Reworking a nanobody against Gfh1, one mutant at a time

The target is the transcription inhibitor protein Gfh1 from Peptostreptococcaceae incertae sedis, shown here as a stretch that may be one domain of it: MISRDINNIDPEALIISILEEHMRNRIVTGCNVLLHDYKYDEQISYHIVDSHKADILENKISEVSPLGKALIGRKCGDEIEIDAPDGKEKYKILSWSR
The binder is a nanobody, numbered sequentially along the chain, and it starts as: EVQLVESGGGLVQAGGSLRLSCAASGSISGGRRRRWYRQAPGKQRELVASIGPGGRTLYVDSVKGRFTISRDNAENTLYLQMNSLKPEDTAVYYCWDQDPANPRDTYWGQGTQVTVSS
Every structure and every change in binding described here is computed by a model judging predicted interfaces, and none of it has been measured.

The first mutant combines p.Arg33Asn in CDR1 with p.Pro53Leu in CDR2. In the starting design, Arg33 forms salt bridges with the target's Asp37 and Glu89, hydrogen-bonds to its Tyr91 and packs against its Tyr40. Pro53 rests on the target's Tyr40 and Ile44. Predicted affinity falls, so the starting design remains the parent. The model gives no trustworthy pose for the pair, so the new contacts can't be read. A likely factor is that asparagine has no charge to offer the two acidic residues, though the two mutations can't be separated.

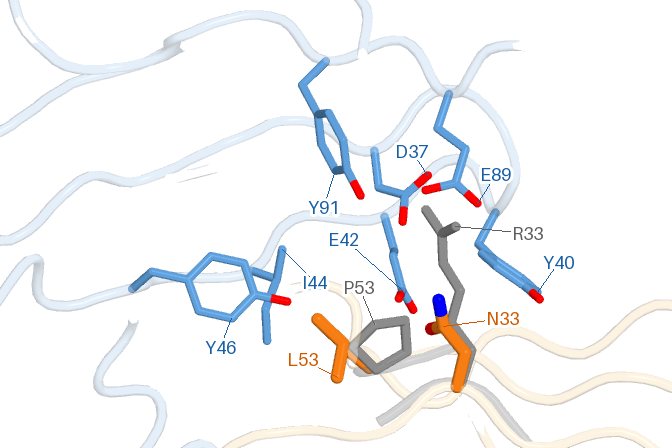
p.Arg33Asn and p.Pro53Leu laid onto the earlier design's pose, with the old side chains in gray, the new ones in orange and target residues including Asp37, Tyr40, Ile44 and Glu89 in blue. Each close-up shows one of several predicted models, with close polar atoms joined by dashes; a bond that most other predictions lack is treated as absent in the text.

Next comes p.Gly52Ser in CDR2. Glycine has no side chain, and here it only brushes the target's Tyr40 and Glu42. The mutant is a better predicted binder and becomes the parent. Ser52 now packs on Tyr40 and hydrogen-bonds to Glu42, while nearby Ser50 loses its packing on Tyr40 and Arg56 loses its backbone hydrogen bond to Glu42. The gain probably comes from placing a small polar group beside an acidic residue.

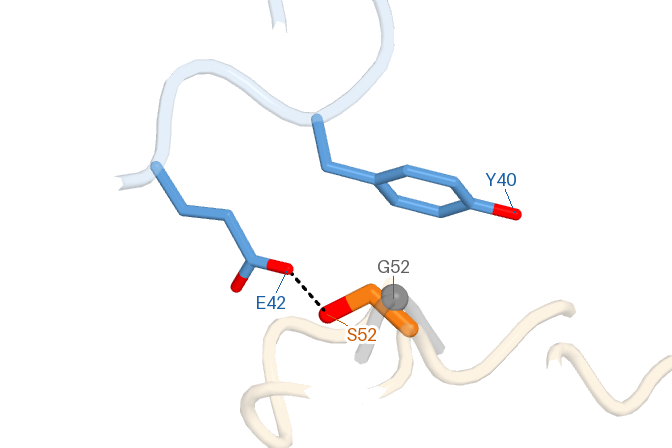
p.Gly52Ser beside the target's Tyr40 and Glu42.

The mutation p.Arg56Tyr also falls in CDR2. In the parent, Arg56 lies against the target's Tyr40, and its side chain hydrogen-bonds to the backbone of Asp41. With tyrosine there, predicted affinity falls a long way, and the parent stands. The pose is too uncertain to show what Tyr56 touches. Tyrosine lacks arginine's positive charge, which may matter next to the acidic Asp41.

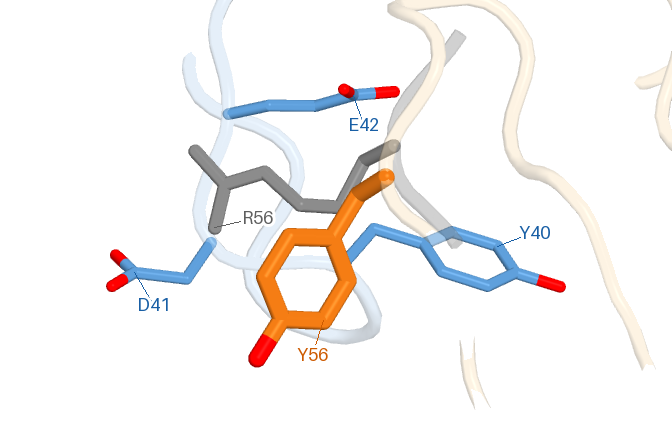
p.Arg56Tyr near the target's Tyr40, Asp41 and Glu42.

In CDR3, p.Arg104Tyr replaces a side chain that makes only slight contact with the target's Asp83 and Pro85. Predicted affinity rises, and this mutant is the new parent. Tyr104 packs on the target's Ala84 and Pro85. An aromatic ring plausibly suits this mostly nonpolar patch better than a charged chain does.

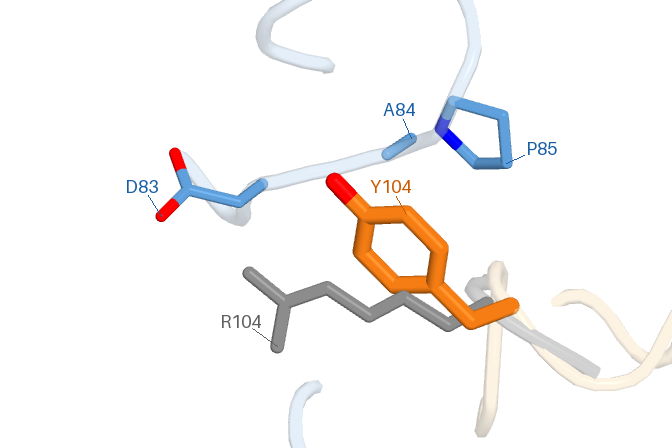
p.Arg104Tyr beside the target's Asp83, Ala84 and Pro85.

A triple mutant carries p.Arg34Lys in CDR1 with p.Gln98Tyr and p.Asp99Asn in CDR3. None of the three old residues does much at the interface: Gln98 grazes the target's Pro85, and the other two have no steady contact. Even so, it is a far poorer predicted binder, and the parent is kept. No reliable pose emerges, and the parent's contacts don't explain so large a drop.

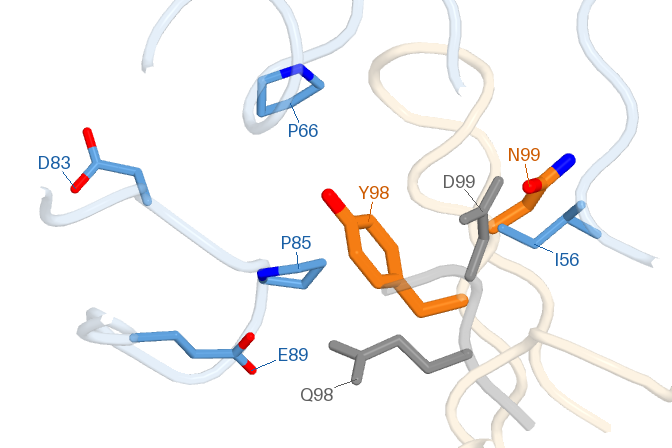
p.Gln98Tyr and p.Asp99Asn, with target residues including Ile56, Pro66 and Pro85.

The next mutant pairs p.Ser52Asp in CDR2 with p.Pro103Tyr in CDR3. Ser52 holds the packing on Tyr40 and the hydrogen bond to Glu42 described above, while Pro103 packs on the target's Ile82 and Ala84. Predicted affinity drops sharply, and the parent is unchanged. The new contacts can't be read with confidence. Aspartate would put a negative charge beside the target's Glu42, a probable penalty, but Tyr103 may share the blame.

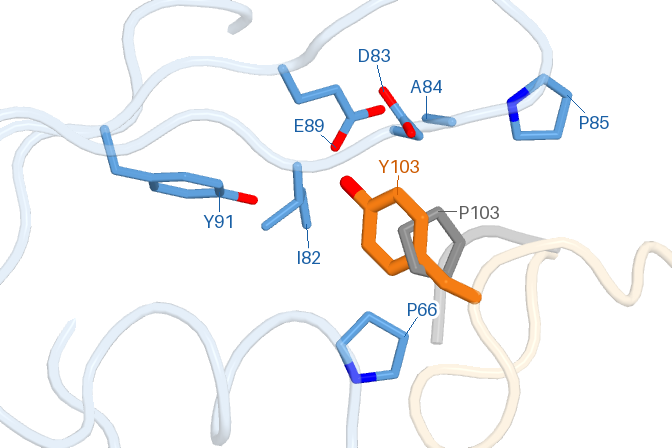
p.Pro103Tyr laid onto the earlier design's pose, near the target's Ile82, Ala84 and Glu89.

Two CDR1 mutations follow together, p.Ile28Asn and p.Arg33Tyr. Ile28 has no steady contact with the target, whereas Arg33 keeps its salt bridges to Asp37 and Glu89, its packing on Tyr40 and its hydrogen bond to Tyr91. This mutant is a much poorer predicted binder and is set aside. Its pose is not dependable. Tyrosine is large and can hydrogen-bond, but it carries no positive charge for the target's two acids, which may be what counts.

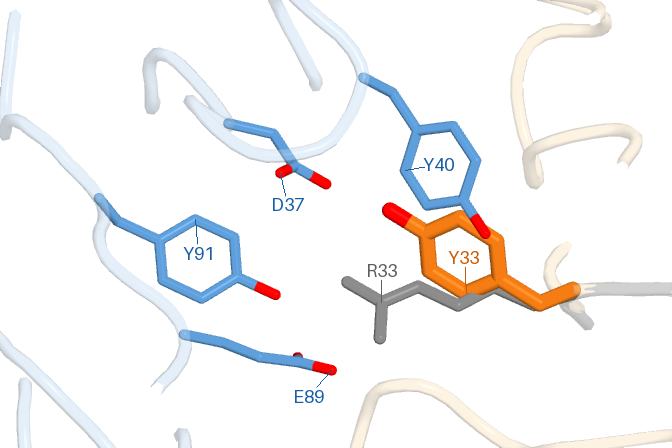
p.Arg33Tyr laid onto the earlier design's pose, near the target's Asp37, Tyr40, Glu89 and Tyr91.

Back in CDR2, p.Gly54Leu is joined with p.Arg56Lys. Gly54 just touches the target's Glu42, and the Arg56 side chain hydrogen-bonds to the backbone of Tyr40 and Asp41. Predicted affinity rises, and the double mutant becomes the parent. Leu54 packs on the target's Glu42 and Ile44, Lys56 packs on Tyr40 and keeps a hydrogen bond to its backbone, and the binder's Arg32 now packs on Ile56. Leucine adds nonpolar surface next to Ile44 while lysine preserves the positive charge, but how much each contributes is unknown.

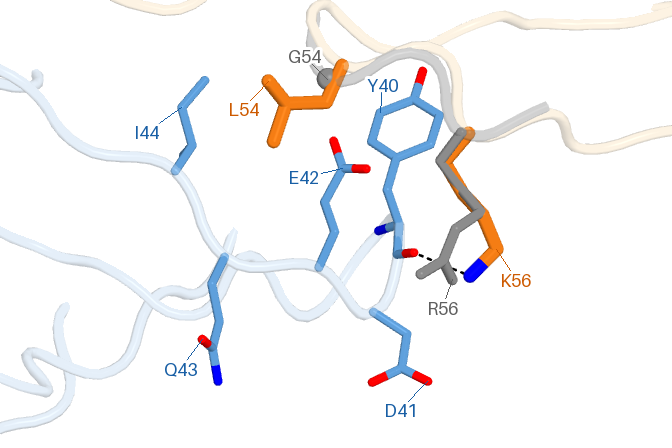
p.Gly54Leu and p.Arg56Lys around the target's Tyr40, Asp41, Glu42 and Ile44.

Another triple mutant has p.Pro53Val and p.Leu58Ile in CDR2 and p.Asn102Asp in CDR3. Pro53 packs on the target's Ile44, Leu58 on its Tyr40, and Asn102 lightly touches Ser65 and Pro66. It is a better predicted binder and takes over as the parent. Val53 and Ile58 keep the contacts of the residues they replace, and Asp102 packs on Pro66. Lys56 gains a salt bridge with the target's Asp41, although Asp99 loses Ile56 and Pro103 loses Pro66. That salt bridge may account for some of the gain, but no single mutation can be credited.

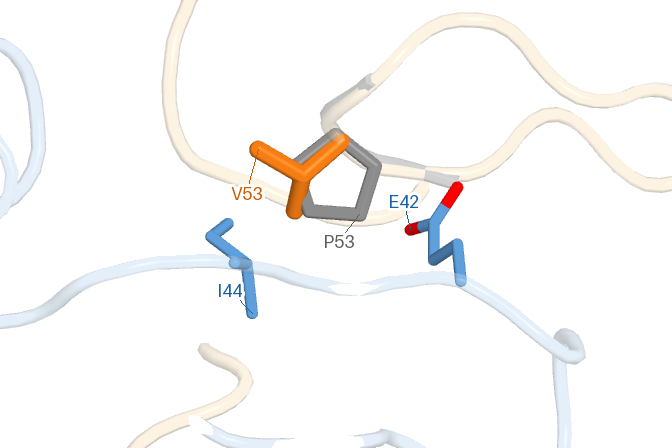
p.Pro53Val beside the target's Glu42 and Ile44.

Now p.Arg32His in CDR1 meets p.Ser52Leu in CDR2. Arg32 packs on the target's Ile56, and Ser52 has its packing on Tyr40 and its hydrogen bond to Glu42. Predicted affinity falls, and the parent holds its place. His32 finds no steady contact. Leu52 packs on Tyr40 and Glu42 but can't hydrogen-bond through its side chain, a likely cost. The binder's Arg35 also swaps its salt bridge with Asp86 for a hydrogen bond to Tyr40.

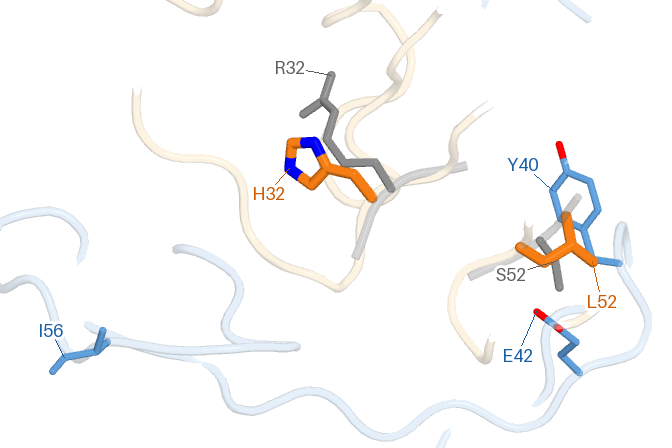
p.Arg32His and p.Ser52Leu near the target's Tyr40, Glu42 and Ile56.

The following mutant brings together p.Gly31Ala in CDR1, p.Leu54Arg in CDR2 and p.Tyr104Arg in CDR3. Gly31 skims the target's Ile56, Leu54 packs on Glu42 and Ile44, and Tyr104 packs on Asp83, Ala84 and Pro85 with a hydrogen bond to the backbone of Ala84. Predicted affinity falls heavily, and the parent is retained. Arg54 actually keeps its packing and adds hydrogen bonds, but Arg104 has only light contact with Pro66 and Pro85. Losing the aromatic packing at 104 is the likeliest cause visible in the contacts.

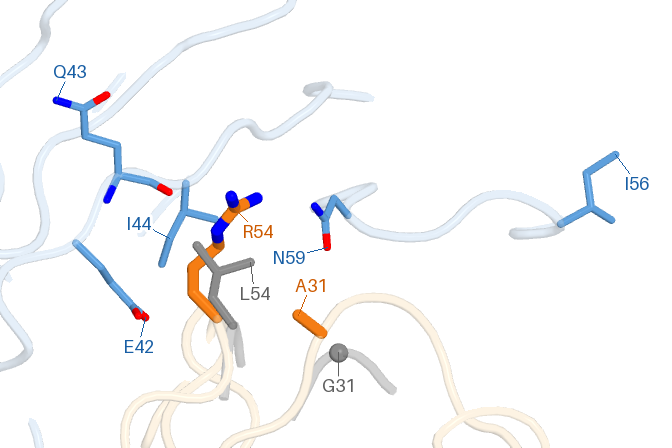
p.Gly31Ala and p.Leu54Arg, with the target's Glu42, Gln43, Ile44, Ile56 and Asn59.

Three positively charged residues change at once in p.Arg32Met, p.Arg33Leu and p.Lys56Asn. Arg32 packs on the target's Ile56, Arg33 bridges Asp37 and Glu89, and Lys56 bridges Asp41 while also engaging Tyr40. The result is a far poorer predicted binder, and the parent is untouched. The pose can't be trusted in detail. Stripping positive charge from beside three acidic target residues is a reasonable explanation.

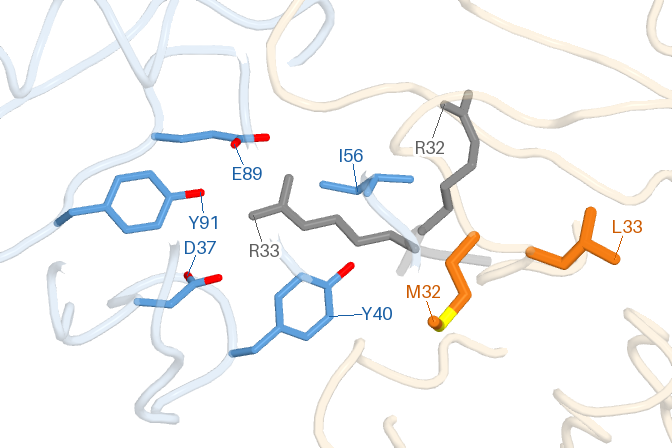
p.Arg32Met and p.Arg33Leu laid onto the earlier design's pose, near the target's Asp37, Tyr40, Ile56, Glu89 and Tyr91.

A single mutation, p.Pro103Ala, tests the CDR3 proline that packs on the target's Ile82 and Ala84. Predicted affinity falls by a large margin, so Pro103 stays. Ala103 merely brushes Ile82 and Asp83. Elsewhere Arg32 loses Ile56, and Arg33 gives up its salt bridge with Asp37 and its packing on Tyr40, while Arg35 gains a salt bridge with Glu89. Alanine is probably too small to fill the space.

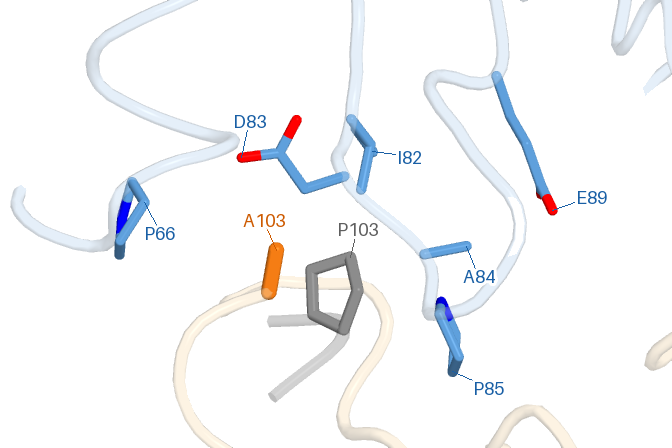
p.Pro103Ala beside the target's Ile82, Asp83 and Ala84.

The same position then receives a bulkier nonpolar residue, p.Pro103Leu, in place of the proline on Ile82 and Ala84. This too is a poorer predicted binder, though the fall is smaller than with alanine, and the parent remains. Leu103 keeps both contacts and adds Glu89, so local packing doesn't explain the loss. Changes further away might: Arg32 no longer packs on Ile56, and Lys56 loses its salt bridge with Asp41.

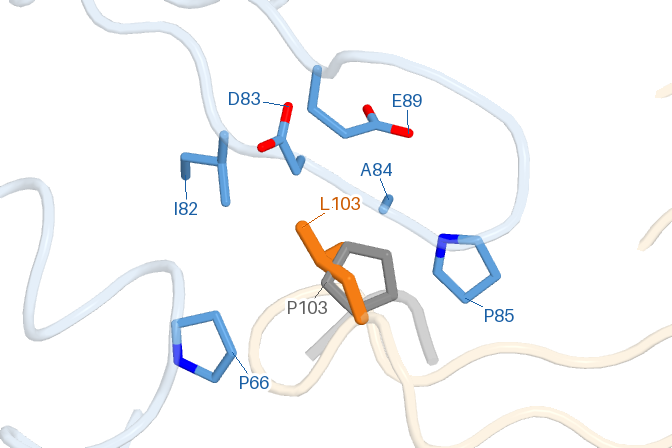
p.Pro103Leu near the target's Ile82, Ala84 and Glu89.

Another combination holds p.Ser50Asn in CDR2 with p.Asp102Ala and p.Pro103Gln in CDR3. Ser50 barely reaches the target's Tyr40, Asp102 packs on Pro66, and Pro103 sits on Ile82 and Ala84. Predicted affinity plunges, leaving the parent in place. No clear pose supports a reading of the new contacts. Polar glutamine seems a poor match for the nonpolar Ile82 and Ala84, but the other two mutations may contribute.

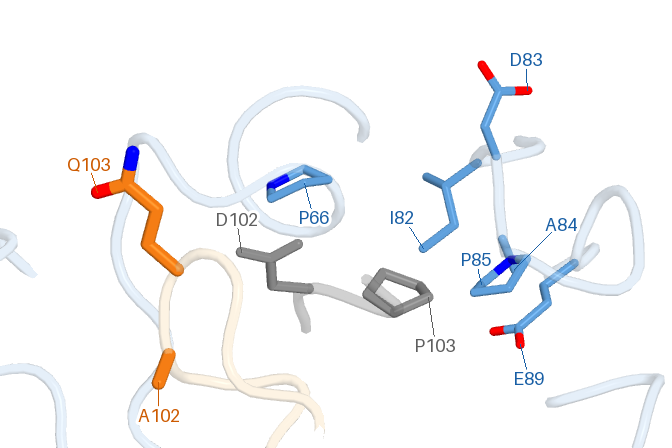
p.Asp102Ala and p.Pro103Gln laid onto the earlier design's pose, near the target's Pro66, Ile82 and Ala84.

CDR3 changes in three places with p.Pro100Val, p.Pro103Met and p.Tyr104Val. Pro100 packs on the target's Ile56, Pro103 on Ile82 and Ala84, and Tyr104 on Asp83, Ala84 and Pro85. This is a much poorer predicted binder, and the parent is not replaced. Val100 shifts to Tyr46, and Met103 packs on Pro66, Leu67, Ala70 and Ile82, but Val104 has no steady contact. Valine is small and not aromatic, so lost packing at 104 may weigh heavily, as may Arg33's lost salt bridge with Asp37.

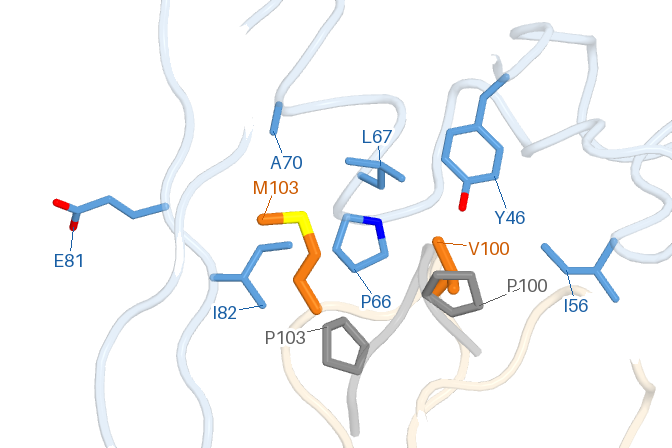
p.Pro100Val and p.Pro103Met among target residues including Tyr46, Ile56, Leu67 and Ile82.

The next mutant has p.Arg33Ser in CDR1 with p.Ser52Glu and p.Ile58Leu in CDR2. Arg33 makes its usual salt bridges to Asp37 and Glu89, Ser52 hydrogen-bonds to Glu42, and Ile58 packs on Tyr40. Predicted affinity falls steeply, and the parent survives. The pose is again unclear. Serine removes a positive charge facing two acids, and glutamate adds a negative one near Glu42, so unfavorable charge is a fair inference.

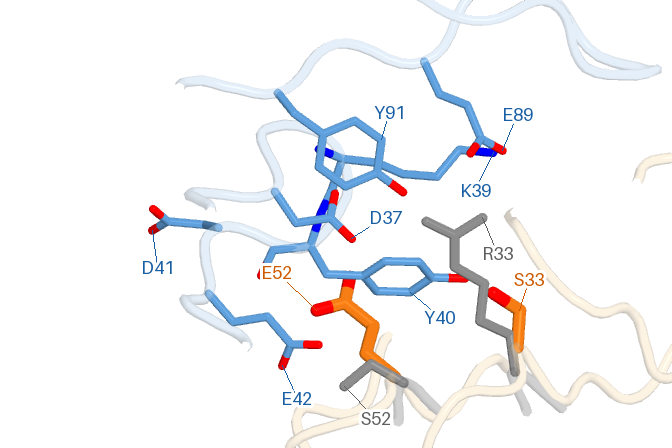
p.Arg33Ser and p.Ser52Glu laid onto the earlier design's pose, near the target's Asp37, Tyr40, Glu42 and Glu89.

The best design overall is therefore the parent created by p.Pro53Val, p.Leu58Ile and p.Asn102Asp, which also carries p.Gly52Ser, p.Arg104Tyr, p.Gly54Leu and p.Arg56Lys. It is a far better predicted binder than the starting design, with a confidently modelled interface: EVQLVESGGGLVQAGGSLRLSCAASGSISGGRRRRWYRQAPGKQRELVASISVLGKTIYVDSVKGRFTISRDNAENTLYLQMNSLKPEDTAVYYCWDQDPADPYDTYWGQGTQVTVSS

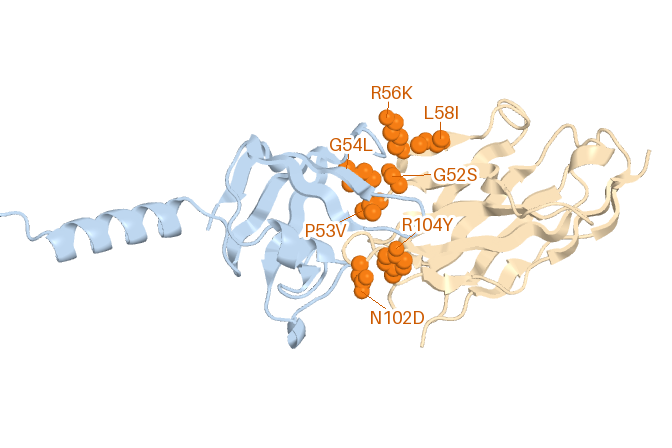
The whole final complex, with the target in pale blue, the binder in pale orange and the side chains that differ from the start as orange spheres.

What the predictions favor for this target is positive charge facing its acidic residues, with compact nonpolar and aromatic packing around them. Position 33 appears to need arginine for Asp37 and Glu89: asparagine, tyrosine, leucine and serine all appear in weaker mutants, though always with other changes. Position 56 favors a positive, hydrogen-bonding side chain near Tyr40 and Asp41. Tyrosine fails there on its own, while lysine works alongside Leu54.

Position 52 favors small, polar serine, which improves the prediction by itself. Leucine, aspartate and glutamate all occur in losing combinations, and an acid beside Glu42 looks especially risky. Position 103 favors proline against Ile82 and Ala84: alanine and leucine each lose alone, so neither shrinking nor enlarging the side chain is a safe bet. Position 104 favors tyrosine on Ala84 and Pro85, and the mutants that replace it with arginine or valine, among other changes, fall far behind.

The support is looser for Leu54 and Val53 near Ile44, Ile58 on Tyr40 and Asp102 on Pro66, since each arrived in a group. Arg32, which packs on Ile56, also seems worth keeping, though it was never changed alone. Above all, the predictions advise against removing positive charge near Asp37, Asp41 and Glu89, adding negative charge near Glu42, or disturbing Pro103.